Engineer: The target is the TRAM domain of Thermus thermophilus RimO, the ribosomal protein uS12 methylthiotransferase: QRFVGKTLEVLVDELPEPGLAVGRTYRDSPGIDGVVYVETDGTVRVGERIPVRILRADTYDLHGVQA

The starting antibody Fv, with heavy (HC) and light (LC) chains each numbered sequentially, is: VH: EVQLQQPGPVLVKPGASVRMSCKASGYTDTYYDFNWVKQSHGKSLEWIGIIYFNLDIKKYNQKFKGKATLTVDTSSSTAYMELNSLTSEDSAVYYCTRGPLFPREDPLPEYWGQGTSVTVSS VL: DVVLTQTPLSLPVNIGDQASISCKSTKSVVDVNGTNWLDWYLQKPGQSPQLLIYLASNRASGVPDRFSGSGSGTDFTLKISRVEAEDLGVYYCFQRLYERTFGSGTKLEIK

Analyst: Every structure and effect here comes from a model's prediction of the interface, not from measurement.

Engineer: The first variant has HC lysine in place of Thr30, phenylalanine in place of Tyr52 and glutamate in place of Phe53. Only Tyr52 has steady contacts, with target Glu17 and Leu20. Is binding impaired?

Analyst: Not at all; predicted binding is enhanced, and these substitutions carry forward. HC Lys30 forms a salt bridge with target Asp58 and HC Phe52 rests against target Glu17, though HC Asp56 loses its bridge to target Arg56. The new charge pair may help, but this variant cannot apportion credit.

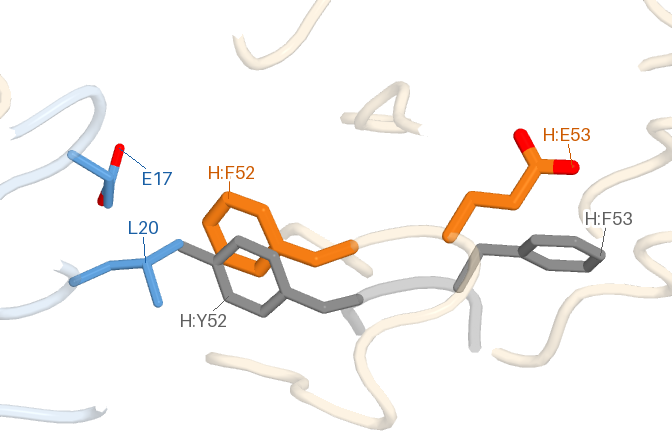
HC phenylalanine in place of Tyr52 and glutamate in place of Phe53, with old side chains gray, new ones orange, and target Glu17 and Leu20 blue. The close-ups each come from a single predicted structure, whose polar contacts are dashed; the text counts only contacts that most of the models share.

Engineer: HC Phe34 has no stable target contact. Should I expect isoleucine in its place to boost binding?

Analyst: No, expect no change, so Phe34 stays. Isoleucine doesn't engage the target either, and a new salt bridge from LC Arg96 to target Glu17 brings no evident benefit.

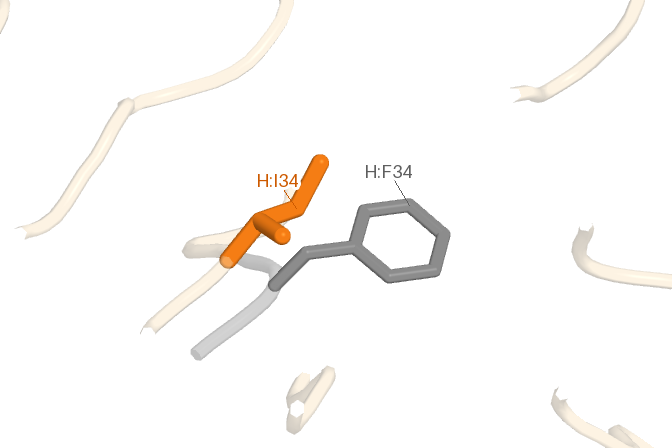
HC isoleucine in place of Phe34, with no target residue nearby.

Engineer: LC Asn58, in CDR-L2, also lacks a steady partner. Is the variant with lysine in its place going to bind the target worse?

Analyst: No, it is predicted to bind better and becomes the best design so far. Lysine makes no lasting contact, so the contacts don't explain the gain.

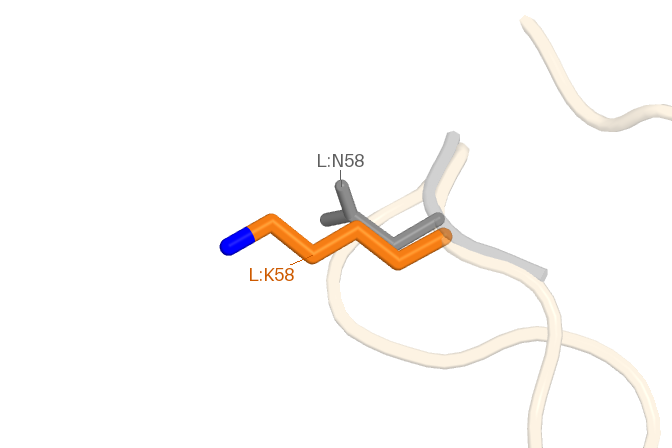
LC lysine in place of Asn58, with no target residue nearby.

Engineer: On this new background, is binding impaired by HC isoleucine in place of Phe34, which still has no stable contact?

Analyst: No, predicted binding is preserved, and Phe34 again stays. Isoleucine remains unengaged. HC Leu55 gains contact with target Leu20, while HC Lys59 loses its hydrogen bond to target Pro18 and HC Phe102 leaves target Glu14.

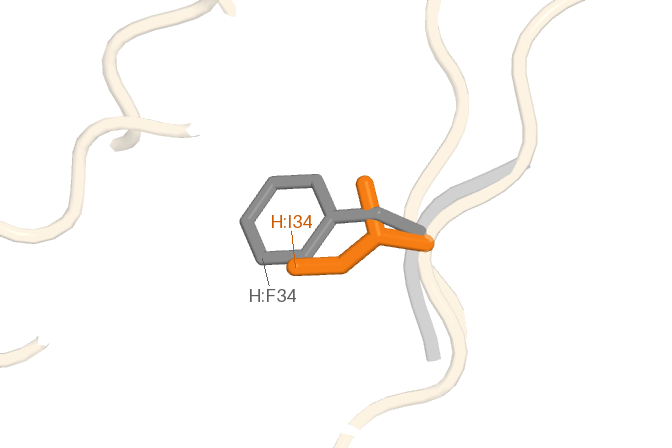
HC isoleucine in place of Phe34, away from the target.

Engineer: HC Phe52, in CDR-H2, lies against target Glu17. Should I expect restoring tyrosine to boost binding?

Analyst: No, expect a decline, so Phe52 stays. Tyrosine also reaches target Leu20, but HC Lys59 loses its salt bridge to target Glu17 and its bond to the target's Pro18 backbone. HC Asp33 now sits near the like-charged Glu17. The added hydroxyl probably unsettles the charge pairing around that glutamate.

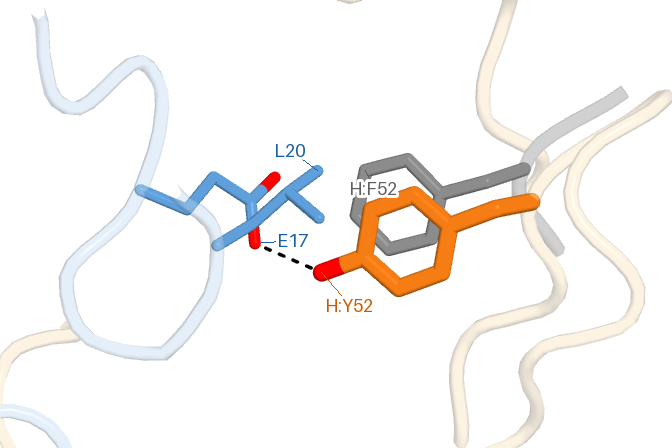
HC tyrosine in place of Phe52, beside target Glu17 and Leu20.

Engineer: Take HC histidine in place of Tyr31, HC phenylalanine in place of Leu101 and LC tryptophan in place of Asn33. Tyr31 contacts target Tyr37, Asp61 and His63, and Leu101 touches target Pro16 and Leu20. Asn33 hydrogen-bonds to the target backbone at Val44 and Val46 and leans on Arg45. Is this variant going to bind worse?

Analyst: Yes, far worse in the prediction, and it is dropped. No reliable binding arrangement emerges, so the new contacts are unknown. Tryptophan may be too bulky against that backbone, but its effect isn't isolated.

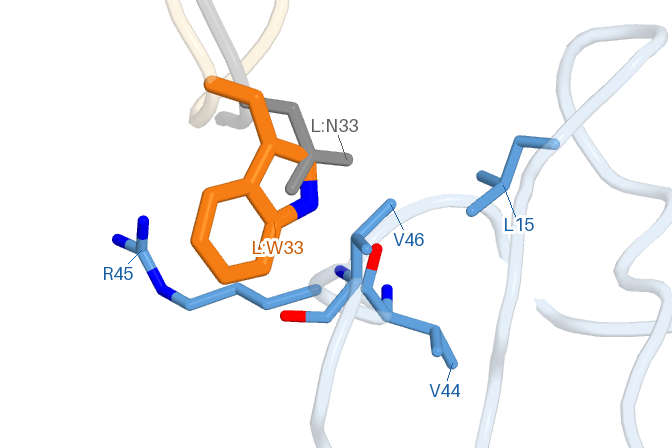
LC tryptophan in place of Asn33, overlaid on the earlier design's pose near target Leu15, Val44, Arg45 and Val46.

Engineer: HC Asn54 hydrogen-bonds through its backbone to target Arg56. Is binding impaired by threonine in its place?

Analyst: Yes, predicted binding is impaired, so Asn54 stays. The backbone bond survives, but HC Tyr31 stops packing against target His63. Threonine's branched side chain may shift the neighbouring loops.

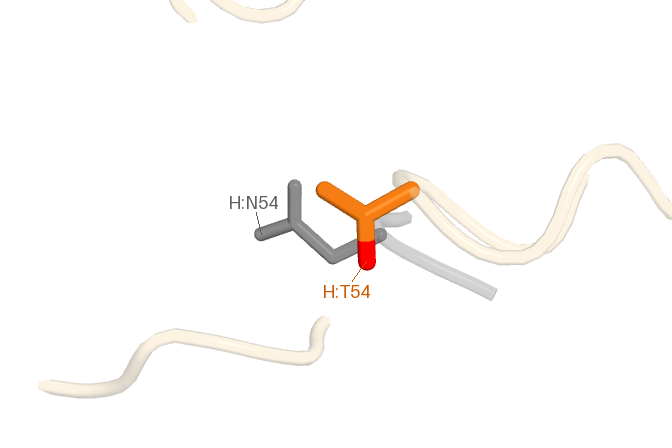
HC threonine in place of Asn54, with no target residue drawn.

Engineer: Consider HC tryptophan in place of Tyr31, aspartate in place of Leu55 and alanine in place of Asp56. Tyr31 meets target Tyr37, Asp61 and His63, Leu55 touches target Tyr37, and Asp56 is again paired with target Arg56. Should I expect a boost in binding?

Analyst: No, expect a steep decline; the variant is discarded. The model cannot place it with confidence. Alanine cannot form the salt bridge, aspartate is a poor partner for an aromatic ring, and tryptophan lacks tyrosine's hydroxyl, so any of them could contribute.

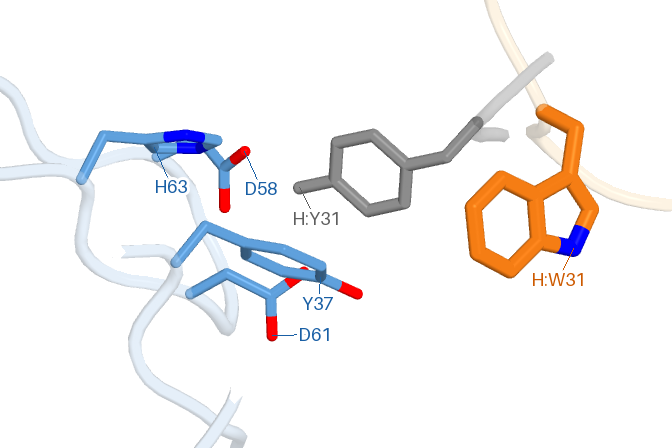
HC tryptophan in place of Tyr31, overlaid on the earlier design's pose near target Tyr37, Asp58, Asp61 and His63.

Engineer: LC Asn33 bonds to the target backbone at Val44 and Val46. Is a variant with only phenylalanine in its place going to bind worse?

Analyst: Yes, predicted binding is far worse, with no dependable pose, so Asn33 stays. A phenyl ring cannot replace the amide's hydrogen bonds, which suggests this site needs a small polar side chain.

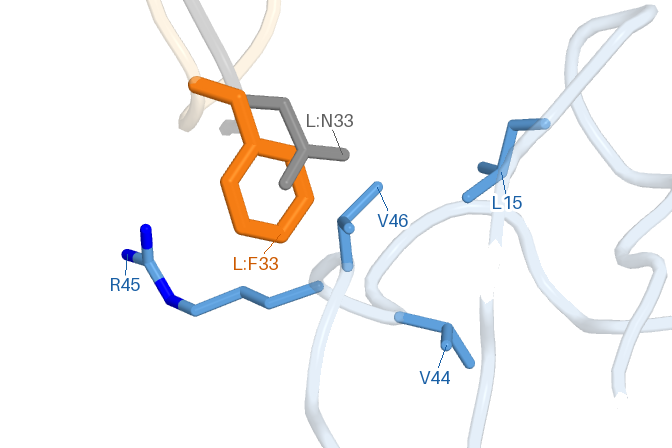
LC phenylalanine in place of Asn33, overlaid on the earlier design's pose near target Leu15, Val44, Arg45 and Val46.

Engineer: Now take HC threonine in place of Lys30, lysine in place of Arg104 and glycine in place of Glu105. Lys30 bridges to target Asp58 and Asp61; the others lack steady partners. Is binding impaired?

Analyst: Yes, predicted binding is severely impaired, and none is kept. Thr30 loses the salt bridges, while Lys104 and Gly105 only graze target Glu14. HC Tyr31 loses packing and its bond to target Asp61, and new packing elsewhere doesn't compensate. Removing the positive charge from that acidic patch is a plausible cause, though not isolated.

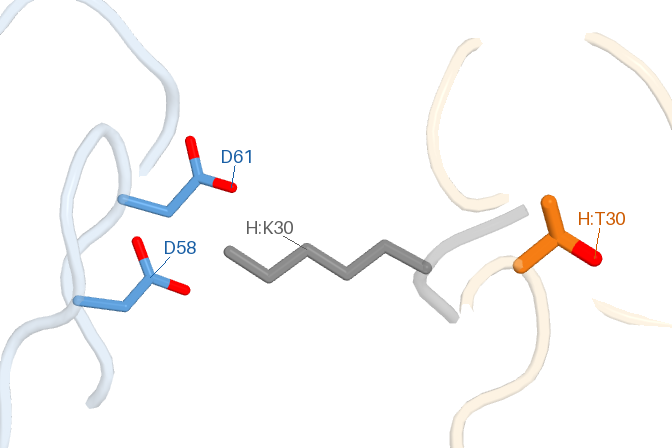
HC threonine in place of Lys30, near target Asp58 and Asp61.

Engineer: In CDR-H3, consider HC aspartate in place of Glu105, isoleucine in place of Pro107 and threonine in place of Pro109. None of the originals consistently touches the target. Should I expect these to boost binding?

Analyst: Yes, a boost is predicted, making this the best design so far. The new residues make no steady contacts either. Replacing the prolines might let the loop settle more favorably, but that is conjecture.

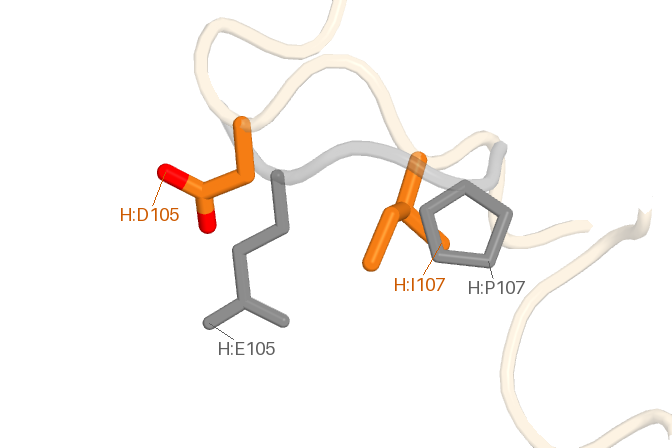
HC aspartate in place of Glu105 and isoleucine in place of Pro107, with no target residue nearby.

Engineer: What about HC serine in place of Asn54, HC arginine in place of Ile57 and LC tyrosine in place of Asn33? The originals contact target Arg56, Glu39 and the Val44 to Val46 stretch, respectively. Is this variant going to bind worse?

Analyst: Yes, far worse by prediction, and it is set aside. No trustworthy complex emerges. That fits the earlier results with aromatic rings at LC 33, although the HC substitutions may also matter.

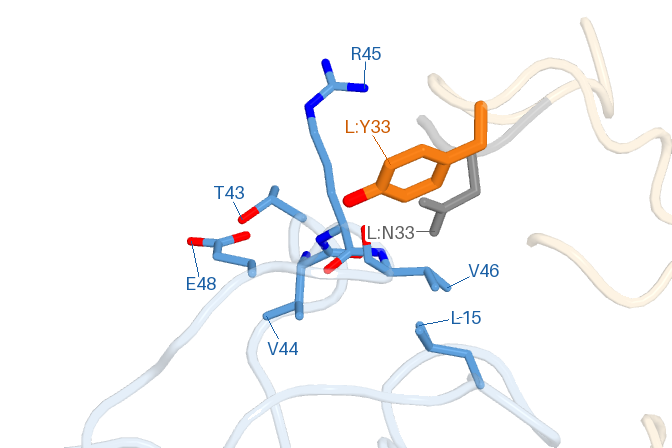
LC tyrosine in place of Asn33, overlaid on the earlier design's pose near target Thr43, Val44, Arg45 and Val46.

Engineer: HC Tyr32 has no lasting target contact. Is binding impaired by serine in its place?

Analyst: No, modelled binding is preserved, and the design keeps Tyr32. Serine finds no partner, though HC Tyr31 gains a hydrogen bond to target Asp58. The ring at HC 32 seems dispensable for this interface.

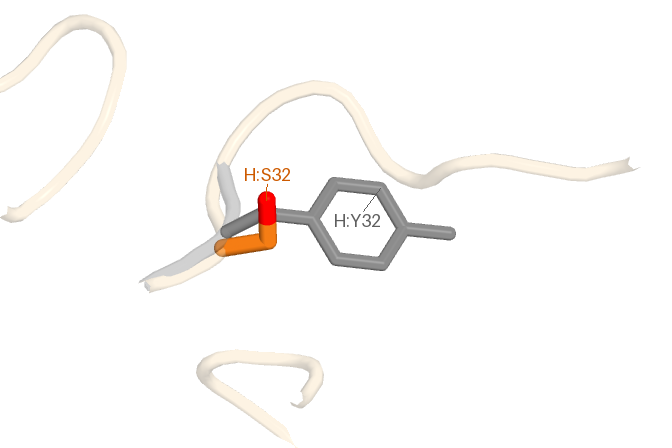
HC serine in place of Tyr32, with no target residue nearby.

Engineer: Take HC threonine in place of Lys30, tyrosine in place of Phe52 and glycine in place of Asp56. Lys30 pairs with target Asp58 and Asp61, Phe52 touches target Glu17, and Asp56 pairs with target Arg56. Should I expect a boost in binding?

Analyst: No, expect a large decline; none carries forward. Thr30 disengages and Gly56 only brushes target Arg56. Tyr52 adds target Leu20, but target Glu17 again loses HC Lys59 and lies near HC Asp33. Lost charge pairing probably outweighs the contacts HC Leu55 gains.

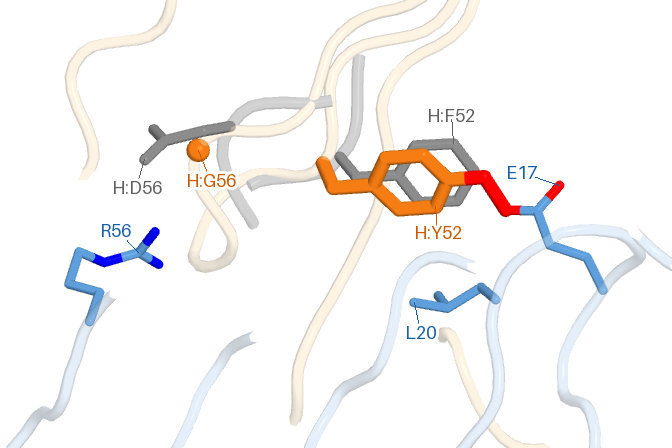
HC tyrosine in place of Phe52 and glycine in place of Asp56, with target Glu17, Leu20 and Arg56.

Engineer: Consider HC isoleucine in place of Leu101, HC leucine in place of Phe102 and LC serine in place of Leu97. Leu101 sits against target Pro16, Leu20 and Tyr37, Phe102 against target Glu14 and Pro16, and Leu97 against target Pro18. Is this variant going to bind worse?

Analyst: Yes, it is predicted to bind far worse and isn't kept. Ile101 retains only target Pro16, and Ser97 scarcely reaches target Pro18, while Leu102 keeps its partners and adds target Val22. Reduced hydrophobic packing is the likely reason, though no single substitution can be blamed.

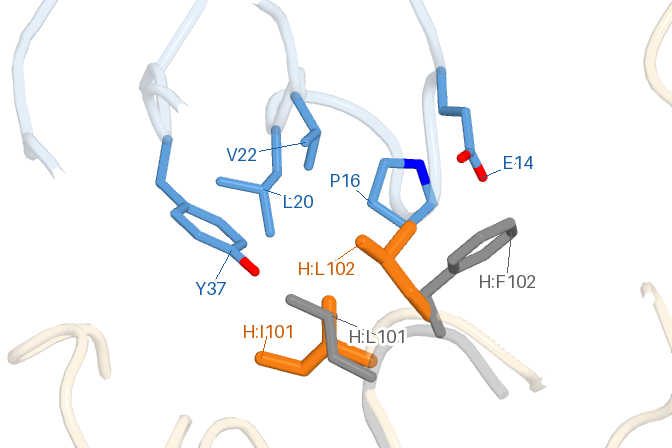
HC leucine in place of Phe102 and isoleucine in place of Leu101, with target Glu14, Pro16, Leu20, Val22 and Tyr37.

Engineer: Which design is best overall?

Analyst: The one carrying HC Lys30, Phe52, Glu53, Asp105, Ile107 and Thr109, plus LC Lys58. It is predicted to bind far better than the start, with moderate confidence in its interface: VH: EVQLQQPGPVLVKPGASVRMSCKASGYTDKYYDFNWVKQSHGKSLEWIGIIFENLDIKKYNQKFKGKATLTVDTSSSTAYMELNSLTSEDSAVYYCTRGPLFPRDDILTEYWGQGTSVTVSS VL: DVVLTQTPLSLPVNIGDQASISCKSTKSVVDVNGTNWLDWYLQKPGQSPQLLIYLASKRASGVPDRFSGSGSGTDFTLKISRVEAEDLGVYYCFQRLYERTFGSGTKLEIK

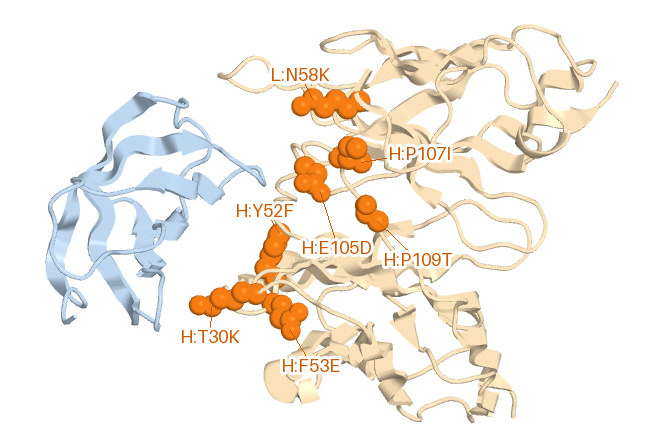
The final complex, with the target pale blue, the binder pale orange and side chains that differ from the start as orange spheres.

Engineer: What does this target want from a binder?

Analyst: The predictions favor complementary charges: HC Lys30 for target Asp58 and Asp61, HC Asp56 for target Arg56, and HC Lys59 and LC Arg100 for target Glu17. They also favor hydrophobic side chains at HC 101 and 102 and LC 37 and 97 around target Pro16, Pro18 and Leu20, and HC Tyr31 packing and hydrogen-bonding near target Tyr37, Asp61 and His63. Those preferences rest on modelled contacts and combined substitutions.

Single substitutions give clearer support to LC Asn33 against the target backbone, HC Phe52, HC Asn54 and, without direct contact, LC Lys58. The predictions argue against aromatic rings at LC 33, tyrosine at HC 52, threonine at HC 54, and combinations that strip away salt bridges or hydrophobic packing.